The target is ferritin heavy chain: MQFLNQKTKDYLGKLFLHEMRNAYIYSYVSSYLATIGLEHFAEFFKLRSHEEFKHSEWVREFCEEKNILLDFGSPIEGFDYDLSLQPISAFTQLAYDVEMETNKLWDLFFKMVYEEGNSPLLITLAIKFQDEQNEETKWATDLMDYAENLGDDKSQWQRFDTSFDPHKYDA

The starting binder is a nanobody, with both chains numbered sequentially as shown: DVQLVESGGGVVQPGGSLRLSCVASGYTFSINVMGWYRQAPGKEREKVAHIRSPEYISYADSAKGRFTISRDESKNTVYLQMNSLRPEDTAAYYCRAWSTLYRLDYWGQGTLVTVSS

Here is the predicted structure of the unmutated complex.
Amino acid sequence: MQFLNQKTKDYLGKLFLHEMRNAYIYSYVSSYLATIGLEHFAEFFKLRSHEEFKHSEWVREFCEEKNILLDFGSPIEGFDYDLSLQPISAFTQLAYDVEMETNKLWDLFFKMVYEEGNSPLLITLAIKFQDEQNEETKWATDLMDYAENLGDDKSQWQRFDTSFDPHKYDA
Amino acid sequence: DVQLVESGGGVVQPGGSLRLSCVASGYTFSINVMGWYRQAPGKEREKVAHIRSPEYISYADSAKGRFTISRDESKNTVYLQMNSLRPEDTAAYYCRAWSTLYRLDYWGQGTLVTVSS
């Protein structure tokens, strides 16, 4: 039976909470977009919220296989960014920020695991998440490109929304 | 914990140039916006420029074409190059570092810029 050292367990707890918080943020983004009539983008972010919750489950299940209970710690840190006070395109920048932060955290985890000569199972987990982050970086970048082209004209966003496929980035 | 220290302020004649620097120490990697604000006596603090990762830059209308924000990630430093300075640019200039994701919002102490003959 493998024992994870405390440093690794602390990182896994941090990563778990981070993925849970991403699900929370994307649920907020989905709700906001629905209230301003961007229903296809709202559905897209609802799906992204569910994917982030699934990512948190990957971390939790990895620990469960080793009979380790994650320490969830304090409540998820608060989120104060109010999209209703921002230009309509700001949700794309917020999503990009979320995915870049996630990239940073998983890159640091991979470096820690690799440099310490840790279990192949930890390396496999890190690679699995890095593969997922490639897809998430792609759609987040695409949304920023849409925002650059559409600007902050609500009518243009509403028109584009009707043709946007919420499932475009589903595997 | 993040501390911001501005430098590069001073007195300059109209039409002149100054370069402000802001060095961050104790920087968290969750800080994703840095920028400059200014406050003239008796006025509200106002945005001058923001820079976000990965290089999204936003300027106030009063700064466009005259001011350039940039950063040197290796030094945890953000710069404001101010050209064609005018008397109305006279203010205390403040560095700000904050997060769109977390409750992290830091201000420097400010550096004074005076544009006068």

All structures and binding effects here were computed, and none was measured.

## Trial 1: positions 30 and 56

Ser30→Tyr/Tyr56→Phe was predicted to be unfavorable for binding. In the starting design, Ser30 in CDR1 hydrogen-bonded to the target's Glu101, and Tyr56 in CDR2 rested against the target's Met144. The edits added bulk at one site and removed a hydroxyl at the other. The variant could not be placed reliably, so its contacts could not show which edit mattered.

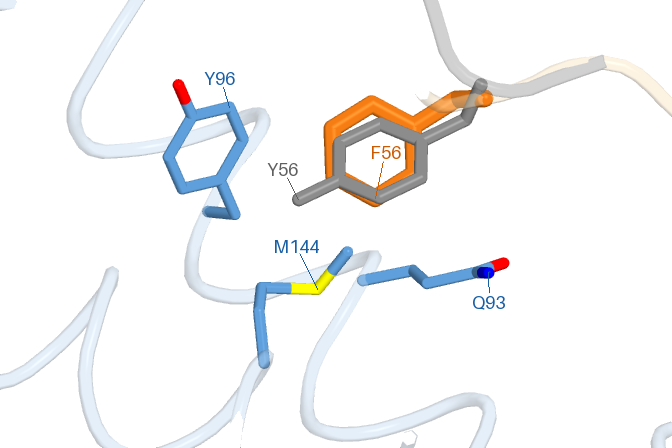
Tyr56→Phe, overlaid on the earlier pose near target Gln93, Tyr96 and Met144, with the old side chain gray, the new one orange and target residues blue. In every panel, a dashed line is a polar contact in that particular model; some don't hold up in repeat predictions, and the text doesn't count them.

## Trial 2: positions 33 and 102

Val33→Ala/Tyr102→Ser reduced the modelled affinity. Val33 in CDR1 had no stable contact with the target, whereas Tyr102 in CDR3 lay against target Arg21, Glu77 and Glu101. Serine probably could not span that patch, but the variant's position was uncertain and an indirect effect of Ala33 remained possible.

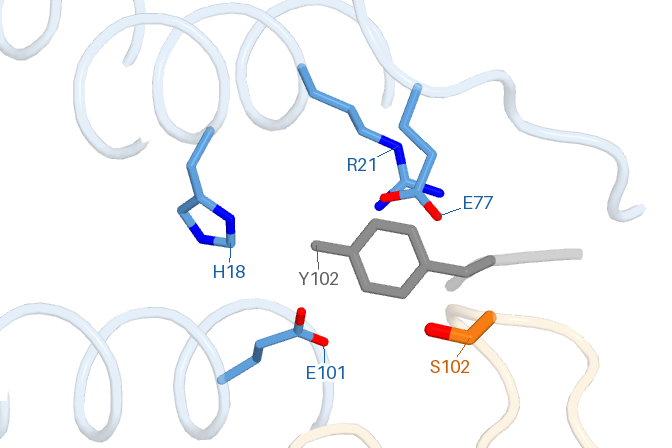
Tyr102→Ser beside target His18, Arg21, Glu77 and Glu101.

## Trial 3: positions 100 and 102

With Thr100→His/Tyr102→Trp, predicted affinity worsened sharply. Thr100 in CDR3 had touched target Tyr81 and hydrogen-bonded to target Asp97. Both replacements were bulkier, and tryptophan also lacked tyrosine's hydroxyl. Crowding was a plausible cause, though no dependable pose emerged to check it.

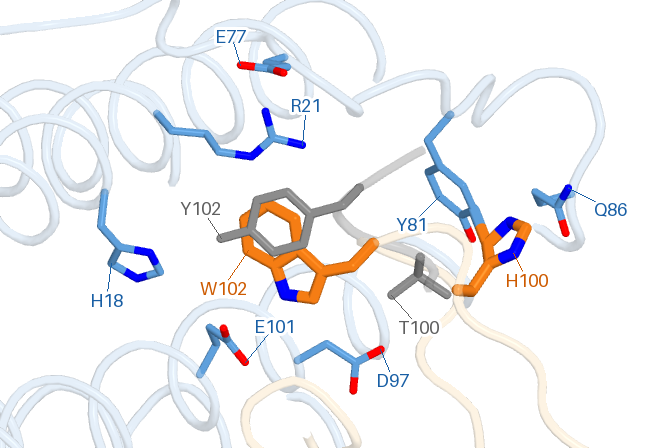
Thr100→His/Tyr102→Trp among target Arg21, Glu77, Tyr81, Asp97 and Glu101.

## Trial 4: position 52

Arg52→Leu modified CDR2, and the expected affinity fell steeply. Arg52 had formed a salt bridge with target Asp97 while lying against and hydrogen-bonding to target Gln93. Leucine offered neither charge nor a side-chain hydrogen bond donor. The variant's placement was unclear, but this lone edit suggested that the arginine anchored the binder to that helix.

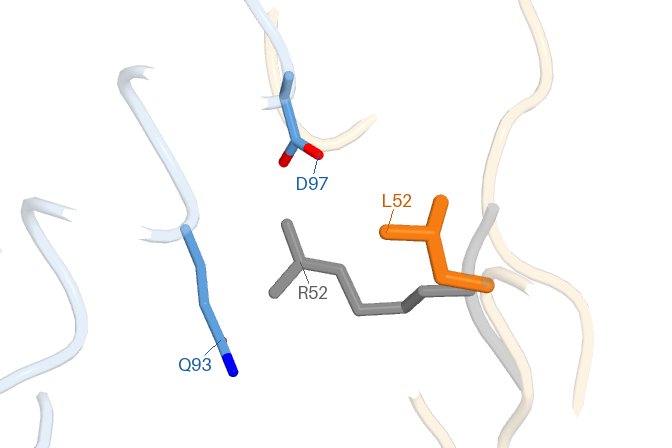
Arg52→Leu, overlaid on the earlier pose near target Gln93 and Asp97.

## Trial 5: position 56

Tyr56→Ile came out strongly unfavorable for predicted binding, and the complex had no well-defined arrangement. Isoleucine might seem a reasonable partner for the target's hydrophobic Met144, but it is shorter than tyrosine and branches near the backbone. Hydrophobicity alone apparently could not replace the ring and its hydroxyl.

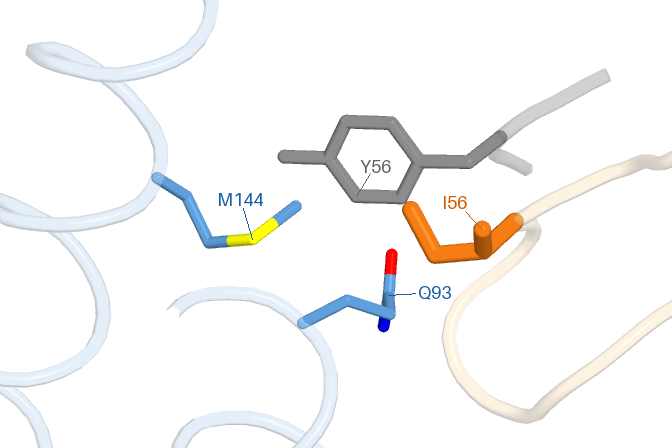
Tyr56→Ile beside target Gln93 and Met144.

## Trial 6: positions 29 and 56

Phe29→Ala/Tyr56→Met greatly reduced the computed affinity. Phe29 in CDR1 had covered target Lys104, Leu105 and Leu108, with a backbone hydrogen bond to Lys104. Alanine removed most of that nonpolar surface, while methionine replaced the ring next to target Met144. Either loss could have been responsible, and the model was too uncertain to separate them.

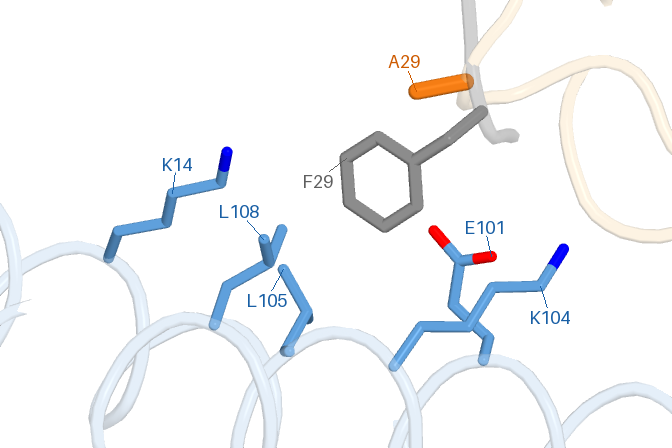
Phe29→Ala, overlaid on the earlier pose near target Lys104, Leu105 and Leu108.

## Trial 7: positions 52 and 101

After Arg52→Gln/Leu101→Met, predicted affinity was much worse. The binder's Leu101 in CDR3 had nestled against target Asp97, Val98 and Glu101, its backbone hydrogen-bonding to target Arg21. No reliable pose showed whether methionine fitted there. Glutamine at 52 could still donate hydrogen bonds but could not form the salt bridge to Asp97, which may have been enough to explain the drop.

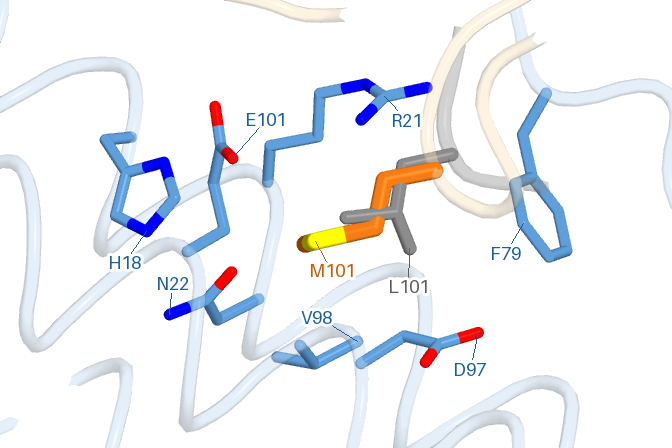
Leu101→Met, overlaid on the earlier pose near target Arg21, Asp97, Val98 and Glu101.

## Trial 8: positions 29 and 101

The binder received Phe29→Tyr/Leu101→Phe, and its expected affinity fell a long way. One edit added a hydroxyl to the ring beside target Leu105 and Leu108, and the other put a rigid ring where leucine had met target Val98. Both could have disturbed a close fit, although the binding geometry was left unresolved.

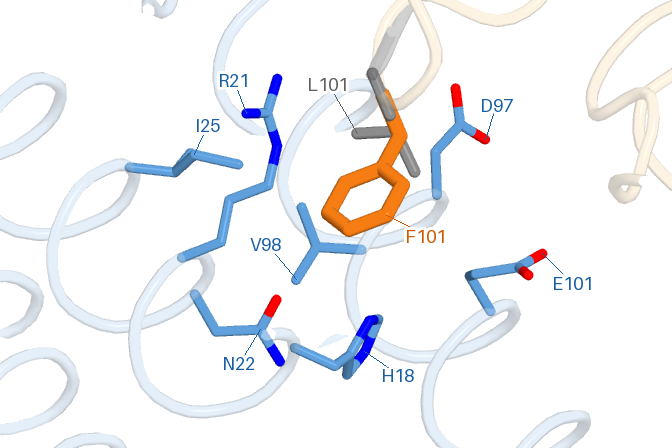
Leu101→Phe among target Arg21, Ile25, Asp97, Val98 and Glu101.

## Trial 9: positions 52 and 101

Arg52→Tyr/Leu101→Ile was highly unfavorable for modelled binding, again without a trustworthy pose. Isoleucine kept leucine's size but moved its branch, and tyrosine removed the charge facing target Asp97. Since Arg52→Leu had been so costly alone, this result said little about isoleucine at 101.

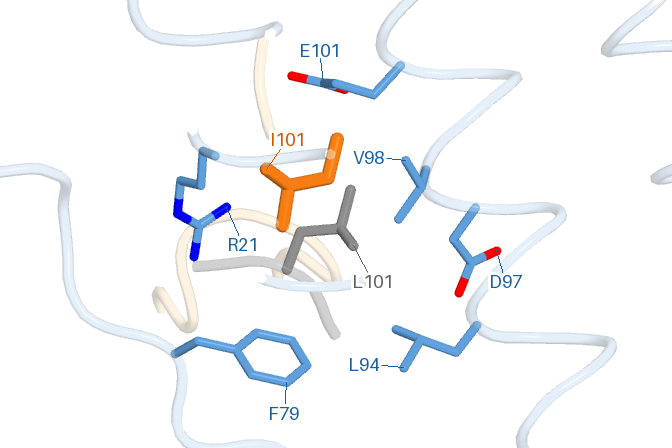
Leu101→Ile, overlaid on the earlier pose near target Arg21, Leu94, Asp97 and Val98.

## Trial 10: position 103

Arg103→Asn enhanced the predicted affinity, and the variant became the running best. Arg103 in CDR3 had leaned on Asp80 in a target loop and formed a salt bridge with it. Asparagine made a hydrogen bond to Asp80 instead.

Elsewhere, binder Arg52 gained contact with target Tyr96, and binder Tyr56 hydrogen-bonded to target Asp145. The hydrogen bonds from Ser30 to target Glu101 and from Arg52 to target Gln93 disappeared. The local swap did not explain the gain, but the shorter side chain may have let the whole binder settle differently.

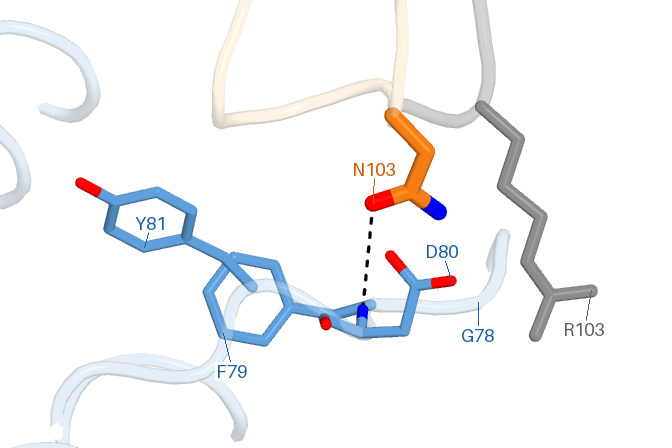
Arg103→Asn beside target Gly78, Phe79, Asp80 and Tyr81.

## Trial 11: positions 30 and 101

With Ser30→Tyr/Leu101→Gln, computed affinity improved, and both edits joined Asn103 in the running best. Ser30 no longer had a stable contact, whereas Tyr30 reached target Glu101. Gln101 gave up leucine's nonpolar contacts on the helix, hydrogen-bonded to target Arg21 and Glu101, touched target Phe79 and made a backbone-to-backbone hydrogen bond with target Asp80.

Binder Phe29 also gained contact with target Glu101, and binder Tyr102 hydrogen-bonded to target Arg21. Neither edit could be credited alone, but Tyr30 was evidently acceptable in this background, despite trial 1.

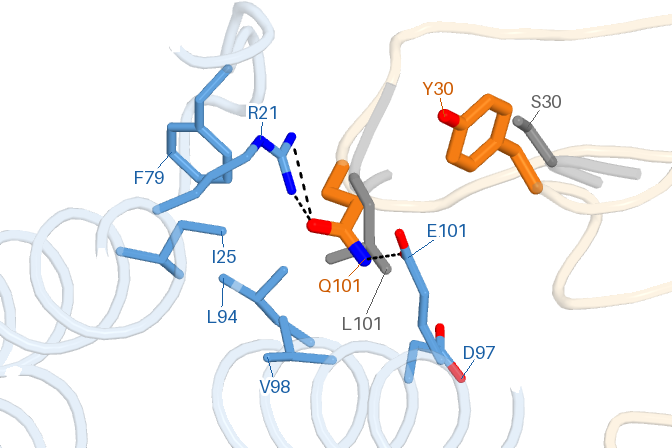
Ser30→Tyr/Leu101→Gln among target Arg21, Phe79, Val98 and Glu101.

## Trial 12: positions 101 and 102

Gln101→Trp/Tyr102→Lys changed CDR3, and predicted affinity dropped heavily. Trp101 contacted target Arg21, Ile25, Phe79, Leu94 and Val98 and kept a hydrogen bond to target Glu101, but lost those to Arg21 and Asp80. Lys102 formed a salt bridge with target Glu77 while giving up tyrosine's contacts and hydrogen bonds with target Arg21 and Glu101. The added hydrophobic surface seemingly did not make up for the lost polar network, though the two edits could not be separated.

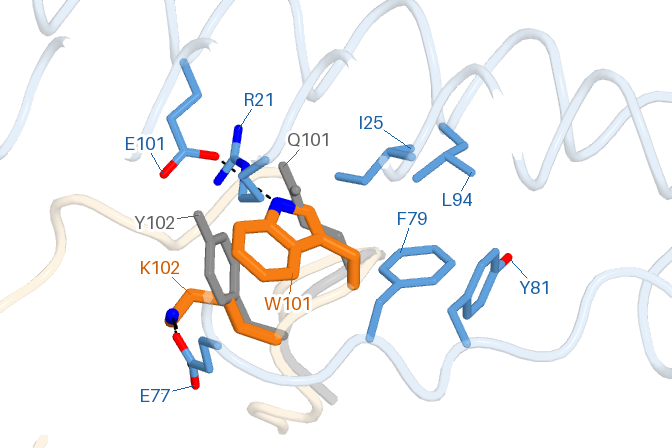
Gln101→Trp/Tyr102→Lys among target Arg21, Ile25, Glu77, Phe79, Leu94 and Glu101.

## Trial 13: position 102

Tyr102→Arg was about neutral for predicted binding and was not carried forward. Arginine replaced tyrosine's hydrogen bonds with salt bridges to target Glu77 and Glu101, but brought its positive charge close to target Arg21.

Binder Gln101 gained contact with target Val98 and a hydrogen bond to the backbone of target Asp97. Meanwhile, Phe29 lost touch with target Glu101, and Ser53 and Thr100 lost their hydrogen bonds to target Tyr96 and Asp97, respectively. The gains and costs appeared to cancel.

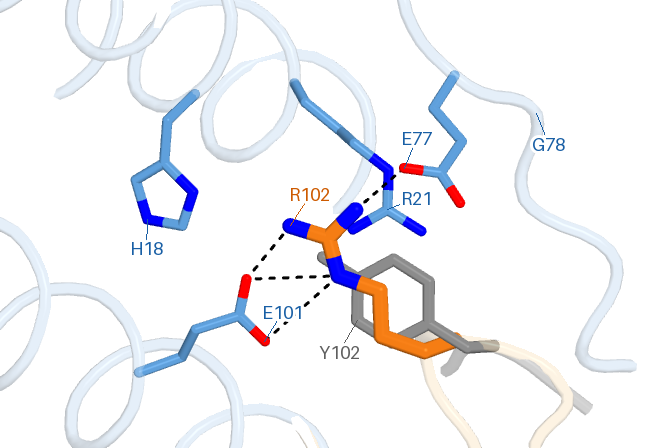
Tyr102→Arg beside target His18, Arg21, Glu77 and Glu101.

## Trial 14: positions 101 and 102

Gln101→Leu/Tyr102→Arg enhanced the modelled affinity and gave a new running best. The restored Leu101 traded glutamine's polar contacts for a fit against target Leu94, Asp97, Val98 and Glu101, with its backbone bonded to target Arg21. Arg102 again bridged target Glu77 and Glu101 near Arg21, and now also hydrogen-bonded to target His18. Binder Tyr30 gained a hydrogen bond to target Lys14, while the Phe29 and Thr100 interactions lost in trial 13 were lost here too.

Only position 101 differed from trial 13, so leucine appeared preferable to glutamine alongside Arg102, perhaps because it filled the nonpolar patch while arginine served the nearby acids.

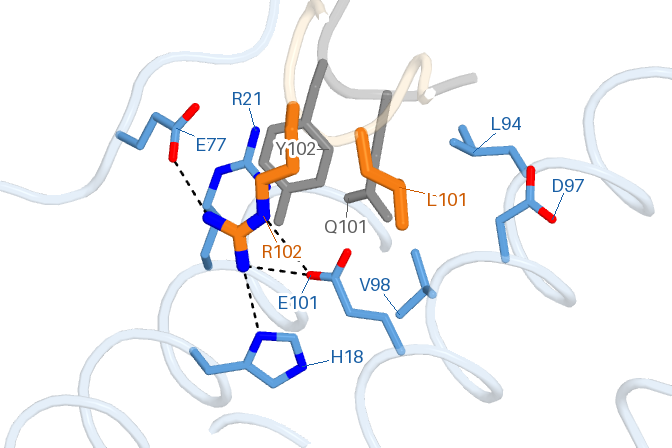
Gln101→Leu/Tyr102→Arg among target His18, Arg21, Glu77, Leu94, Val98 and Glu101.

## Trial 15: positions 56 and 103

With Tyr56→Arg/Asn103→Arg, expected affinity worsened, and the running best stood. Arg56 kept tyrosine's contacts with target Tyr96 and Met144 but lost its hydrogen bonds to target Asp145 and the Thr141 backbone. Asn103 had by now only grazed target Asp80, whereas Arg103 restored the salt bridge, touched target Gly78 and made a backbone hydrogen bond to target Glu77.

Binder Thr100 regained its bond to target Asp97, but Tyr30, Asn32 and Arg52 lost their links to target Lys14, Asp97 and Tyr96, respectively. Given trials 5 and 10, either edit could have contributed.

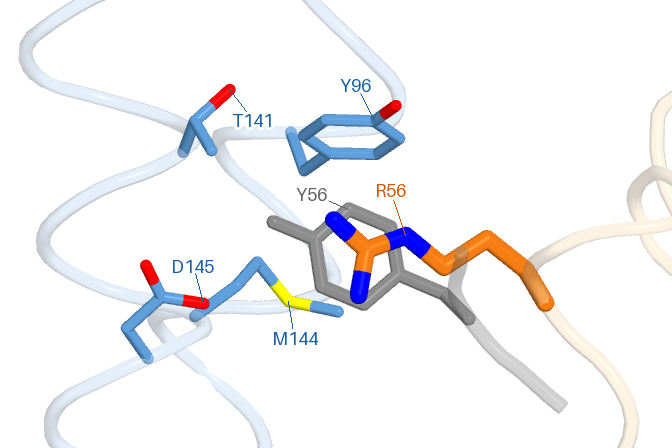
Tyr56→Arg beside target Tyr96, Thr141, Met144 and Asp145.

## What the predictions favor

The best design overall came from trial 14 and carried Ser30→Tyr/Tyr102→Arg/Arg103→Asn. It was predicted to bind far better than the start, with moderate confidence in the interface.

Its sequence was: DVQLVESGGGVVQPGGSLRLSCVASGYTFYINVMGWYRQAPGKEREKVAHIRSPEYISYADSAKGRFTISRDESKNTVYLQMNSLRPEDTAAYYCRAWSTLRNLDYWGQGTLVTVSS

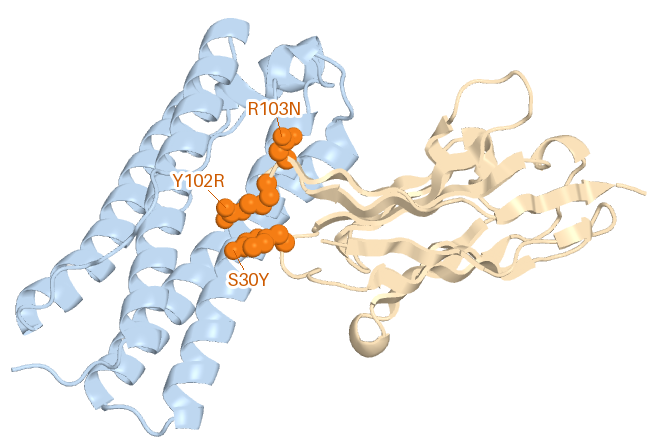
The final complex, with the target pale blue, the binder pale orange and side chains that differ from the start shown as orange spheres.

The clearest preferences were in CDR2. The predictions favored arginine at binder position 52, paired with target Asp97, and tyrosine at 56, whose ring and hydroxyl suited target Tyr96, Met144, Thr141 and Asp145. In CDR1, the favored design had phenylalanine at 29 over target Lys104 and Leu105, and tyrosine at 30 reaching target Lys14 and Glu101, though neither position was varied alone.

In CDR3, the models favored keeping a small Thr100 against target Tyr81, with Leu101 on target Leu94 and Val98. Position 102 suited a long side chain reaching both target Glu77 and Glu101, with tyrosine and arginine about equal beside Gln101. At 103, short, neutral asparagine was preferred to arginine.

The predictions argued against removing the charge at 52 or replacing Tyr56, and more tentatively against large rings at 100 and 101 or shrinking 29 and 102. They also gave no support to adding a salt bridge for its own sake, since its value depended on what happened to the rest of the interface.